Designing a minibinder against a prolyl oligopeptidase family serine peptidase

The target was a prolyl oligopeptidase family serine peptidase from Verrucomicrobiae.

Target sequence: MKRLIALLTAMGLPMLASARTWTAADGRKLEADLVSATAAAVTVKNAAGQTFTIPLERLSEEDRKWVQSNGATPPAAKPGAPASPTANAPHKPIEGTYASLVTGDWALSKHEDLPFALYASKELSASQKYPLVLALHGKSQNDENGKQVNGWMKSFTKTENYAAHPCIILAPLCYQPFGGTGAGWYDKPGTEAVDLVKKLIKSLPIDEKRIYVIGHSMGGFGTCHLMNAEPRLFTAGVAVSGCSGPETANTFKKRPLWIFHAVDDEVVKVSVSQTLAKALERSEKTFKYTEFPTGGHGIATKVFDDPEVHKWLFGQVEK

Starting binder sequence: MEEEEKVKIFLPNKGLKEPKEITKEELKELLKKLKAALVFIYVDGKKEFVFAYLSEDDEIKYYPI

This is the structural model for those sequences.
């Protein structure tokens, strides 16, 4: 017994666990070995040799934590190997006009005059429907397509966050920012972003009941503006350090909105958010306001790194 | 009117239509009802996005954003 254990240790091989009981979030169980893991899913193999690809969001919290600790970088995929079927539906490659943008990284493109970045995992399947997240940047991130995704938008592509909430993320670049002659997302870039969302819905496997818009500063104003302009398109939104005035309150009595602001914000005064919140003080089913005593203008990463914000946003479904 | 200091006031568009030009009196009536509003104003040919409100004296004040 000691010689066998010493031999296995001396060879430097990891001690692999036996077949594991995997538990879905709904309590269903499966006996299988781990084959590989990605940011969005695990692939497992049962005793009969069948393989299954299970989205991490479909796993119990215990299994998700285990995968994060024990799911090493997957072996290099062999060319031409088909994706394993999911427990619910077979994997089907995404096809059509925008399919080439589904790369597993931020893909850069342009819609009419609107530059944009799009993120979606290659593990997404055309046999499923996913949320769309329209992410609107602030004034200072407007000079080169691709720079807009380098800040708080990274919270949505972090491995555990994306695995919990697989989605399609759209990050347009506002080429008419606030100041001078520009009105940000109130100008043509906002109109083009809405048109692009509508075209993506027709081309990608997007759940029309889960279309979200989020933003910071100029993008916070844009979030509320686009929700007010298209109240039947956008399911819910999150606006940080910028929102809308009480003239939009009727929209947010019906459309879920969560706004965030720091009291010490010297760029956009907190009274902007407090005024909207006052107009919506009896709309707690759909409207949330969180105020920080400190943090200044730049609280977006703090907000979007919060798992409760992700849980709230991705839990909103059009009825 | 020239007496209104050559400032044009616009409500932001709704449904992505053109912004609606309003008078100063129309804005004041809106602000009495709503307490504050986001508007566009034109000052010297430049569009400015501002938060409008009424002071205690019922004067329109603009807070730049």
């Amino acid at each position: 017994m000691k010689r066998l254990i010493a031999l296995l240790t001396a060879m430097g091989l990891p001690m692999l666990a036996s077949a594991r009981t995997w538990t879905a979030a709904d309590g269903r169980k499966l006996e299988a070995d781990l084959v590989s893991a990605t940011a969005a899913a695990v692939t497992v193999k049962n005793a009969a040799g069948q393989t299954f690809t299970i989205p991490l969001e479909r796993l119990s919290e215990e299994d998700r934590k285990w995968v994060q600790s024990n799911g090493a970088t997957p072996p290099a995929a062999k060319p031409g190997a088909p994706a394993s079927p999911t427990a619910n539906a077979p994997h089907k490659p995404i096809e059509g006009t925008y399919a080439s943008l589904v790369t597993g990284d931020w893909a850069l493109s342009k819609h009419e005059d609107l530059p944009f970045a799009l993120y979606a995992s290659k593990e997404l399947s055309a046999s499923q429907k996913y949320p769309l997240v329209l992410a609107l940047h602030g004034k200072s991130q407007n000079d080169e397509n691709g720079k807009q995704v380098n800040g708080w938008m990274k919270s949505f592509t972090k491995t555990e966050n994306y695995a919990a909430h697989p989605c399609i993320i759209l990050a347009p670049l506002c080429y008419q920012p606030f100041g001078g002659t520009g009105a940000g997302w109130y100008d043509k870039p906002g109109t083009e972003a809405v048109d692009l969302v509508k075209k993506l819905i027709k081309s990608l496997p997007i759940d029309e009941k889960r279309i979200y818009v989020i933003g910071h500063s100029m993008g916070g104003f844009g979030t509320c503006h686009l929700m007010n302009a298209e109240p039947r398109l956008f399911t819910a939104g999150v606006a940080v350090s910028g929102c809308s005035g009480p003239e939009t309150a009727n929209t947010f009595k019906k459309r879920p909105l969560w706004i965030f602001h720091a009291v010490d914000d010297e760029v956009v005064k907190v009274s902007v958010s407090q005024t909207l919140a006052k107009a919506l003080e009896r709309s707690e089913k759909t409207f949330k306001y969180t105020e920080f005593p400190t943090g200044g203008h730049g609280i977006a990463t703090k907000v979007f790194d919060d798992p409760e914000v992700h849980k709230w946003l991705f839990g909103q479904v059009e009825k | 009117m020239e007496e209104e200091e050559k400032v044009k006031i616009f409500l932001p568009n709704k449904g992505l239509k053109e912004p609606k030009e309003i008078t100063k009196e129309e804005l004041k009536e809106l602000l009495k009802k709503l307490k504050a509003a986001l508007v566009f104003i034109y000052v010297d040919g430049k569009k400015e996005f501002v938060f409008a409100y009424l002071s205690e004296d019922d004067e329109i004040k603009y807070y730049p954003i």

All structures and binding effects described here were predicted by computation, and none was measured.

Round 1. The starting design received two mutations, L16I/F49P. In a binder loop, Leu16 had rested against target Thr191, Val194 and Ala229, while Phe49 in strand 4 had contacted target Phe178, Tyr186 and Phe221. The pair gave a predicted gain, and the variant became the incumbent, the best design so far. Neither new residue touched the target consistently, but binder Asn13 gained hydrogen bonds to target Asn228 and Glu247. Binder Leu34 and Leu38 lost contact with target Pro246 and Ser244, respectively. The binder may have settled into a better position, although neither mutation could be credited alone.

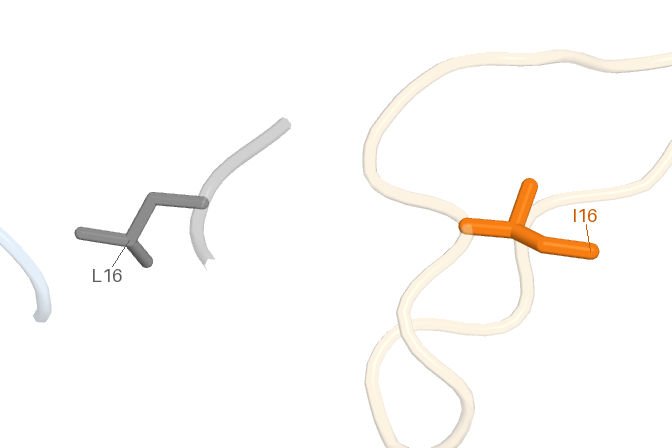
L16I, with the old binder overlaid on the new pose, the old side chain gray and the new one orange; target residues, blue in close-ups, are too distant to appear here. Throughout, dashed lines are the polar contacts of just the one model drawn; the text counts only contacts that most of the models share.

Round 2. P12D put aspartate in place of a binder loop proline that lay against target Tyr186. The mutation was computed to be strongly unfavorable and was dropped. No reliable bound arrangement emerged. Proline probably both shaped the loop and offered a nonpolar surface to the tyrosine ring, roles that a more flexible, charged residue would fill poorly.

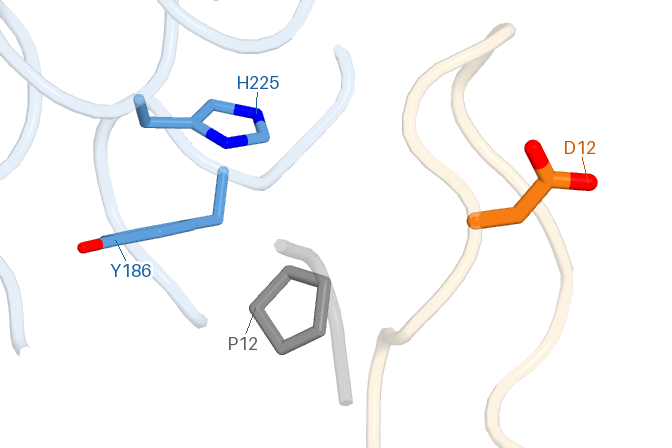
P12D, with the variant overlaid on the earlier design's pose, near target Tyr186 and His225.

Round 3. L38P altered binder strand 3, where leucine contacted target Tyr186 and Phe221 and made a backbone hydrogen bond to target Glu247. A large predicted loss followed, so leucine stayed. The variant could not be placed on the target with confidence. Proline lacks a backbone amide hydrogen and fits poorly within most strands, so it may have disrupted both hydrogen bonding and nonpolar packing.

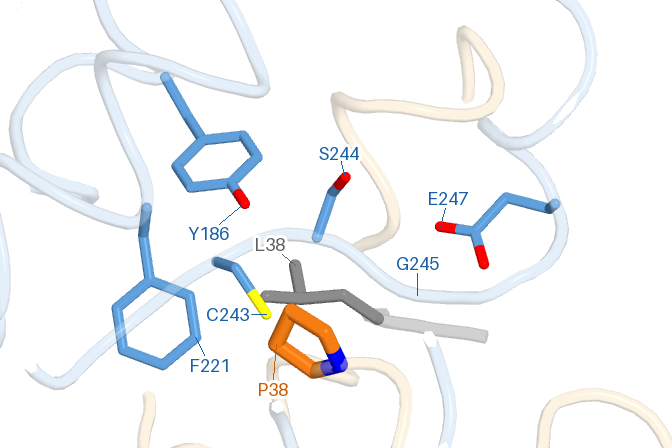
L38P among target Tyr186, Phe221, Cys243, Ser244, Gly245 and Glu247.

Round 4. A36H replaced a binder loop alanine that sat against target Pro246. The calculation strongly disfavored histidine, and the incumbent stood. The binding mode became uncertain, leaving no new contacts to interpret. A plausible reading was that the space beside Pro246 suited a methyl group and could not accommodate a much larger side chain.

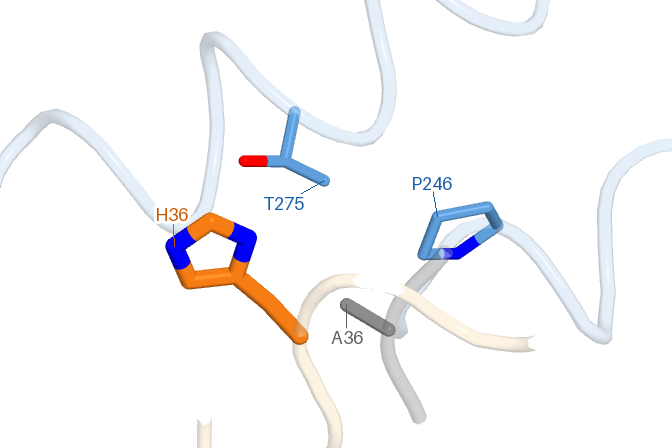
A36H beside target Pro246 and Thr275.

Round 5. A36L exchanged the same alanine, the neighbor of target Pro246, for leucine. The modelled interface deteriorated, though less than with histidine, and alanine was retained. Leu36 contacted target Thr275 instead. Binder Phe10 and Phe51 picked up contacts with target Ala183 and Phe221, respectively, but the backbone hydrogen bonds from binder Asn13 to target Asn228 and from binder Leu38 to target Glu247 disappeared. Because both a polar and a nonpolar replacement fared worse, size was the likely problem.

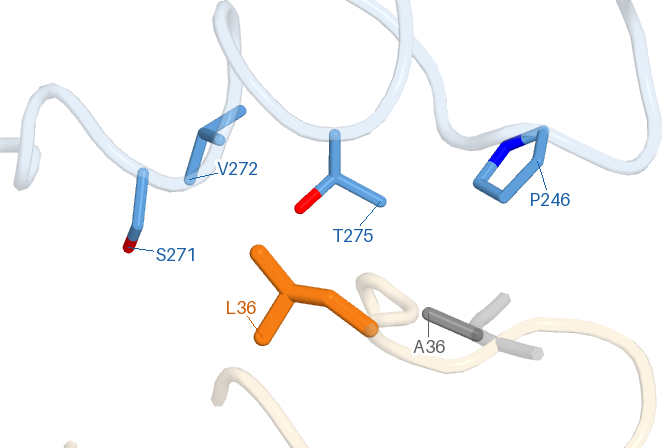
A36L with target Pro246, Ser271, Val272 and Thr275.

Round 6. F10L changed a phenylalanine in binder strand 1 that only grazed target Ala183 and Tyr186. It was predicted to be beneficial and joined the incumbent. Leu10 made no persistent target contact, but binder Lys47 gained a backbone-to-backbone hydrogen bond with target Gly180, while binder Tyr63 lost contact with target Val272. The benefit seemed indirect: removing a bulky ring may have let strand 4 sit better against the target loop.

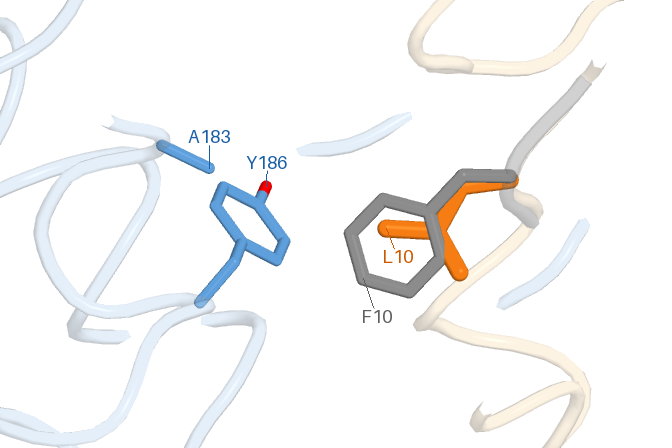
F10L near target Ala183 and Tyr186.

Round 7. F40L made the same substitution in binder strand 3, where the ring nestled against target Phe178, Ala183 and Tyr186. Here the predicted loss was large, and the mutation was discarded. The calculation found no convincing complex. Leucine, although hydrophobic, probably could not replace the broad, flat surface that phenylalanine presented to this aromatic patch. Unlike the ring at position 10, this one had been closely engaged with the target.

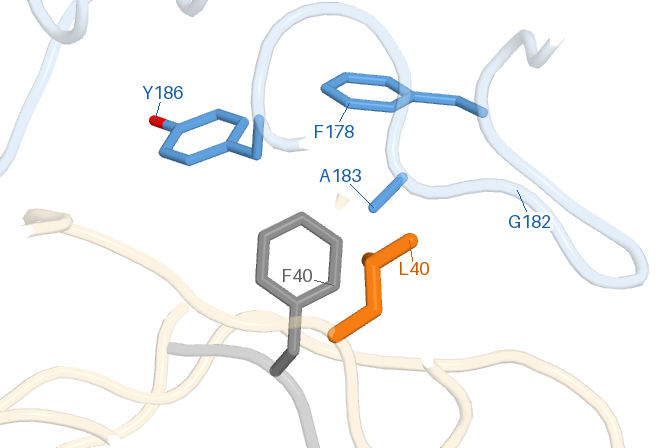
F40L with target Phe178, Gly182, Ala183 and Tyr186.

Round 8. K47N replaced a lysine in binder strand 4 that formed a salt bridge with target Asp187 and a backbone hydrogen bond with target Gly180. The mutation was predicted to be highly deleterious, and lysine remained. Asn47 kept the Gly180 bond and bonded to the backbone of target Thr181, but the salt bridge was gone. Binder Leu38 lost its backbone bond to target Glu247, and binder Asn13 traded its backbone bond to target Asn228 for a side-chain one. These distant changes suggested a wider shift of the binder, so the lost charge was not necessarily the cause.

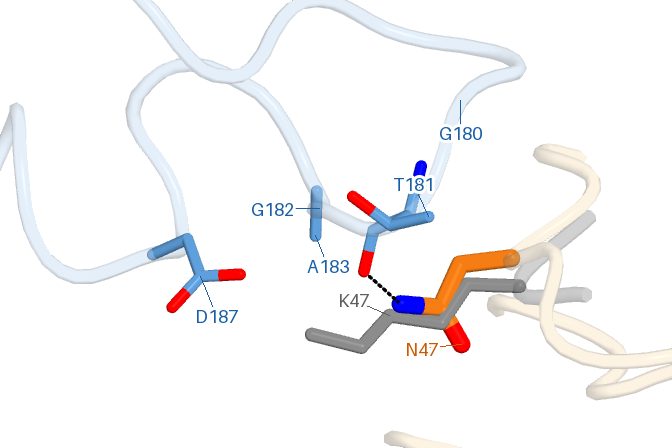
K47N alongside target Gly180, Thr181, Gly182, Ala183 and Asp187.

Round 9. K14Q removed the charge from a binder loop lysine that leaned on target Glu247. The change was predicted to be neutral and was not carried forward. Gln14 only brushed the glutamate. Neither the positive charge nor the closer contact appeared to contribute much, even beside an acidic residue.

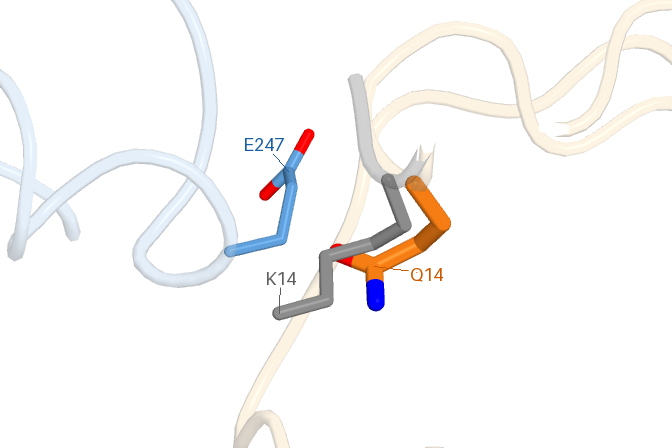
K14Q next to target Glu247.

Round 10. L38I substituted an isomer for the strand 3 leucine, which touched target Tyr186 and Phe221 and bonded through its backbone to target Glu247. The modelled interface improved, making this variant the incumbent. Ile38 kept the Phe221 contact and the hydrogen bond, and met target Ser244 in place of Tyr186. Binder Lys47 gained contact with target Thr181, while binder Phe51 lost contact with target Gly245. Isoleucine branches close to the backbone and suits strands, so it may have supported the local structure while fitting the nonpolar surface better.

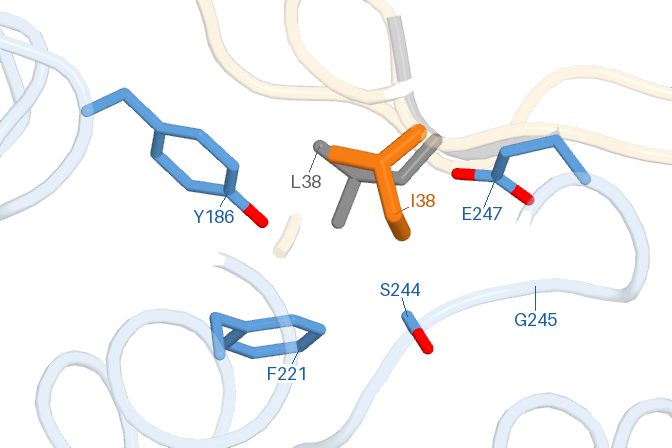
L38I among target Tyr186, Phe221, Ser244, Gly245 and Glu247.

Round 11. E3D shortened an acidic loop residue near the binder's amino terminus that had no lasting contact with the target. The calculation showed essentially no preference, so the incumbent kept glutamate. Asp3 likewise made no regular contact, as was reasonable for a conservative mutation outside the interface.

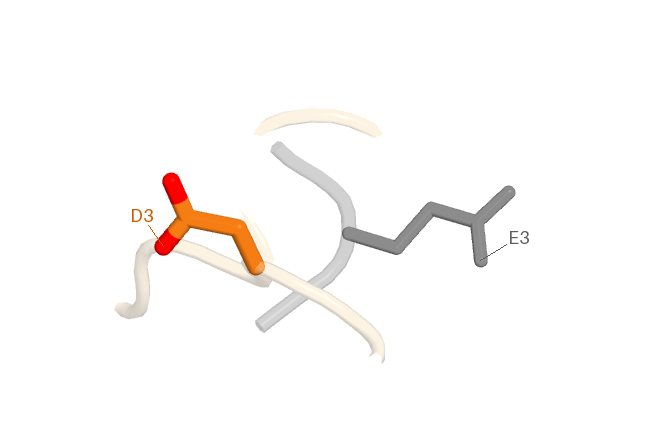
E3D, with the old binder overlaid on the new pose and no target residue near enough to be drawn.

Round 12. I38T placed threonine where binder Ile38 contacted target Phe221 and Ser244 and held the backbone bond to target Glu247. This was computed to be very unfavorable, and isoleucine was kept. Thr38 preserved that bond and added hydrogen bonds to Glu247 and the backbone of target Gly245, but lost the packing. Since threonine branches much as isoleucine does, the comparison suggested that nonpolar bulk mattered here. New hydrogen bonds often bring little benefit, because they replace bonds to water.

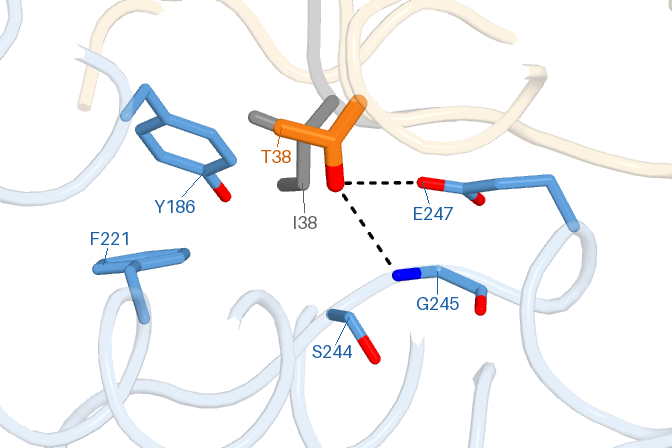
I38T with target Tyr186, Phe221, Ser244, Gly245 and Glu247.

Round 13. Y63D introduced aspartate into binder strand 5, where tyrosine lay along target Lys269. The calculation favored the mutation, and it passed into the incumbent. Asp63 maintained contact with the lysine and added a salt bridge to it. Binder Lys47 also gained contact with target Gly182, and binder Ile65 with target Phe178. Charge complementarity was the simplest explanation, perhaps helped by the extra packing.

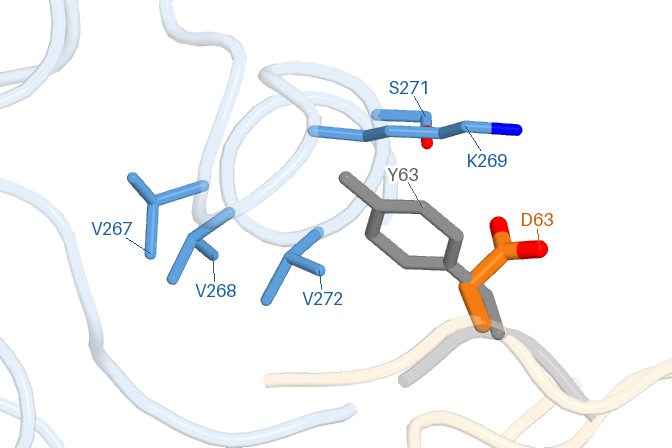
Y63D near target Val267, Val268, Lys269, Ser271 and Val272.

Round 14. P12V exchanged the binder loop proline resting on target Tyr186 for valine. The result was a predicted loss, milder than with aspartate, and proline stayed. Val12 still touched Tyr186, but binder Ala37 lost contact with target Glu247. Nonpolar character thus seemed to supply only part of what proline offered, and the rest may have come from its restraint of the loop backbone.

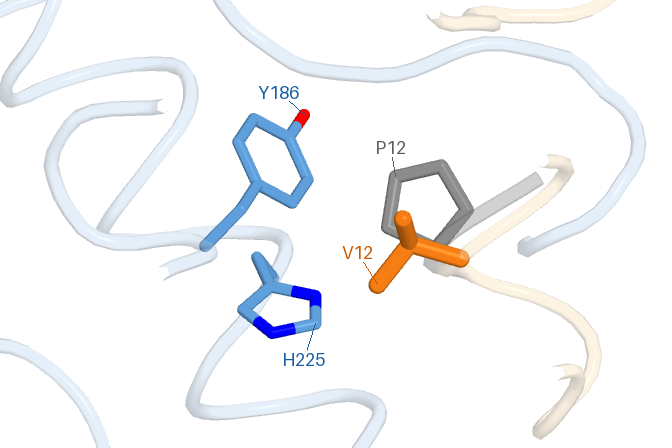
P12V beside target Tyr186 and His225.

Round 15. K47L replaced the strand 4 lysine, which by then contacted target Thr181, Gly182 and Ala183, hydrogen-bonded to the backbones of target Gly180 and Thr181, and formed the salt bridge with target Asp187. The predicted effect was neutral, leaving the incumbent in place. Leu47 retained only the backbone bond to Gly180 and the packing against Thr181. The salt bridge therefore appeared dispensable. Lysine and leucine both offer a hydrocarbon surface that asparagine largely lacks, which might explain the contrast with round 8.

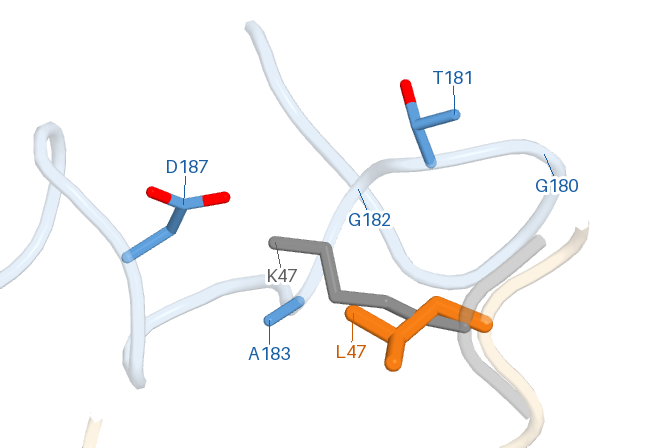
K47L alongside target Gly180, Thr181, Gly182, Ala183 and Asp187.

The best design overall was the incumbent from round 13, carrying F10L/L16I/L38I/F49P/Y63D. It showed a large predicted gain over the start, and its interface was modelled with confidence.

Final binder sequence: MEEEEKVKILLPNKGIKEPKEITKEELKELLKKLKAAIVFIYVDGKKEPVFAYLSEDDEIKYDPI

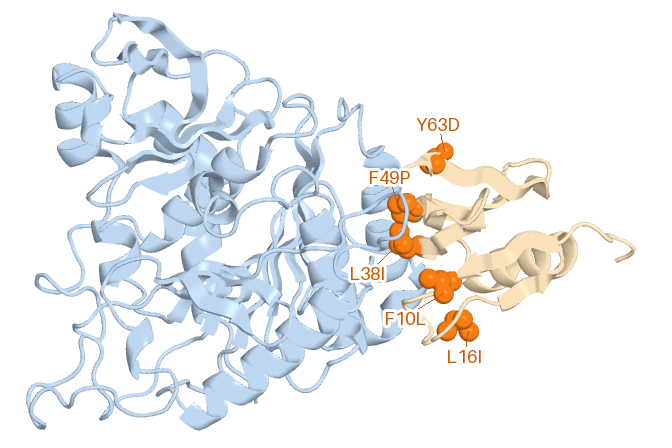
The whole final complex, with the target pale blue, the binder pale orange and the side chains that differ from the start as orange spheres.

Against this target, the predictions favored a nonpolar center on binder strand 3: an aromatic ring at position 40 against target Phe178, Ala183 and Tyr186, and isoleucine at 38 against target Phe221 and Ser244, with its backbone bonded to target Glu247. In the binder's loops, they favored proline at 12 on target Tyr186 and a small residue, alanine, at 36 on target Pro246. Aspartate at binder position 63 complemented target Lys269. Binder position 47, whose backbone paired with target Gly180, accepted either lysine or leucine.

The final model also had binder Asn13 hydrogen-bonded to target His225, Asn228 and Glu247, binder Phe51 against target Val272 and Thr275, and binder Ile65 against target Phe178 and Phe221, although these positions were never varied. Direct contact was not always an advantage: leucine was favored at binder position 10, as were Ile16 and Pro49 taken together, despite touching the target less than their predecessors.

The calculations argued against replacing the binder's Pro12 with aspartate or valine, enlarging Ala36, putting proline or threonine at 38, reducing Phe40 to leucine, or placing asparagine at 47.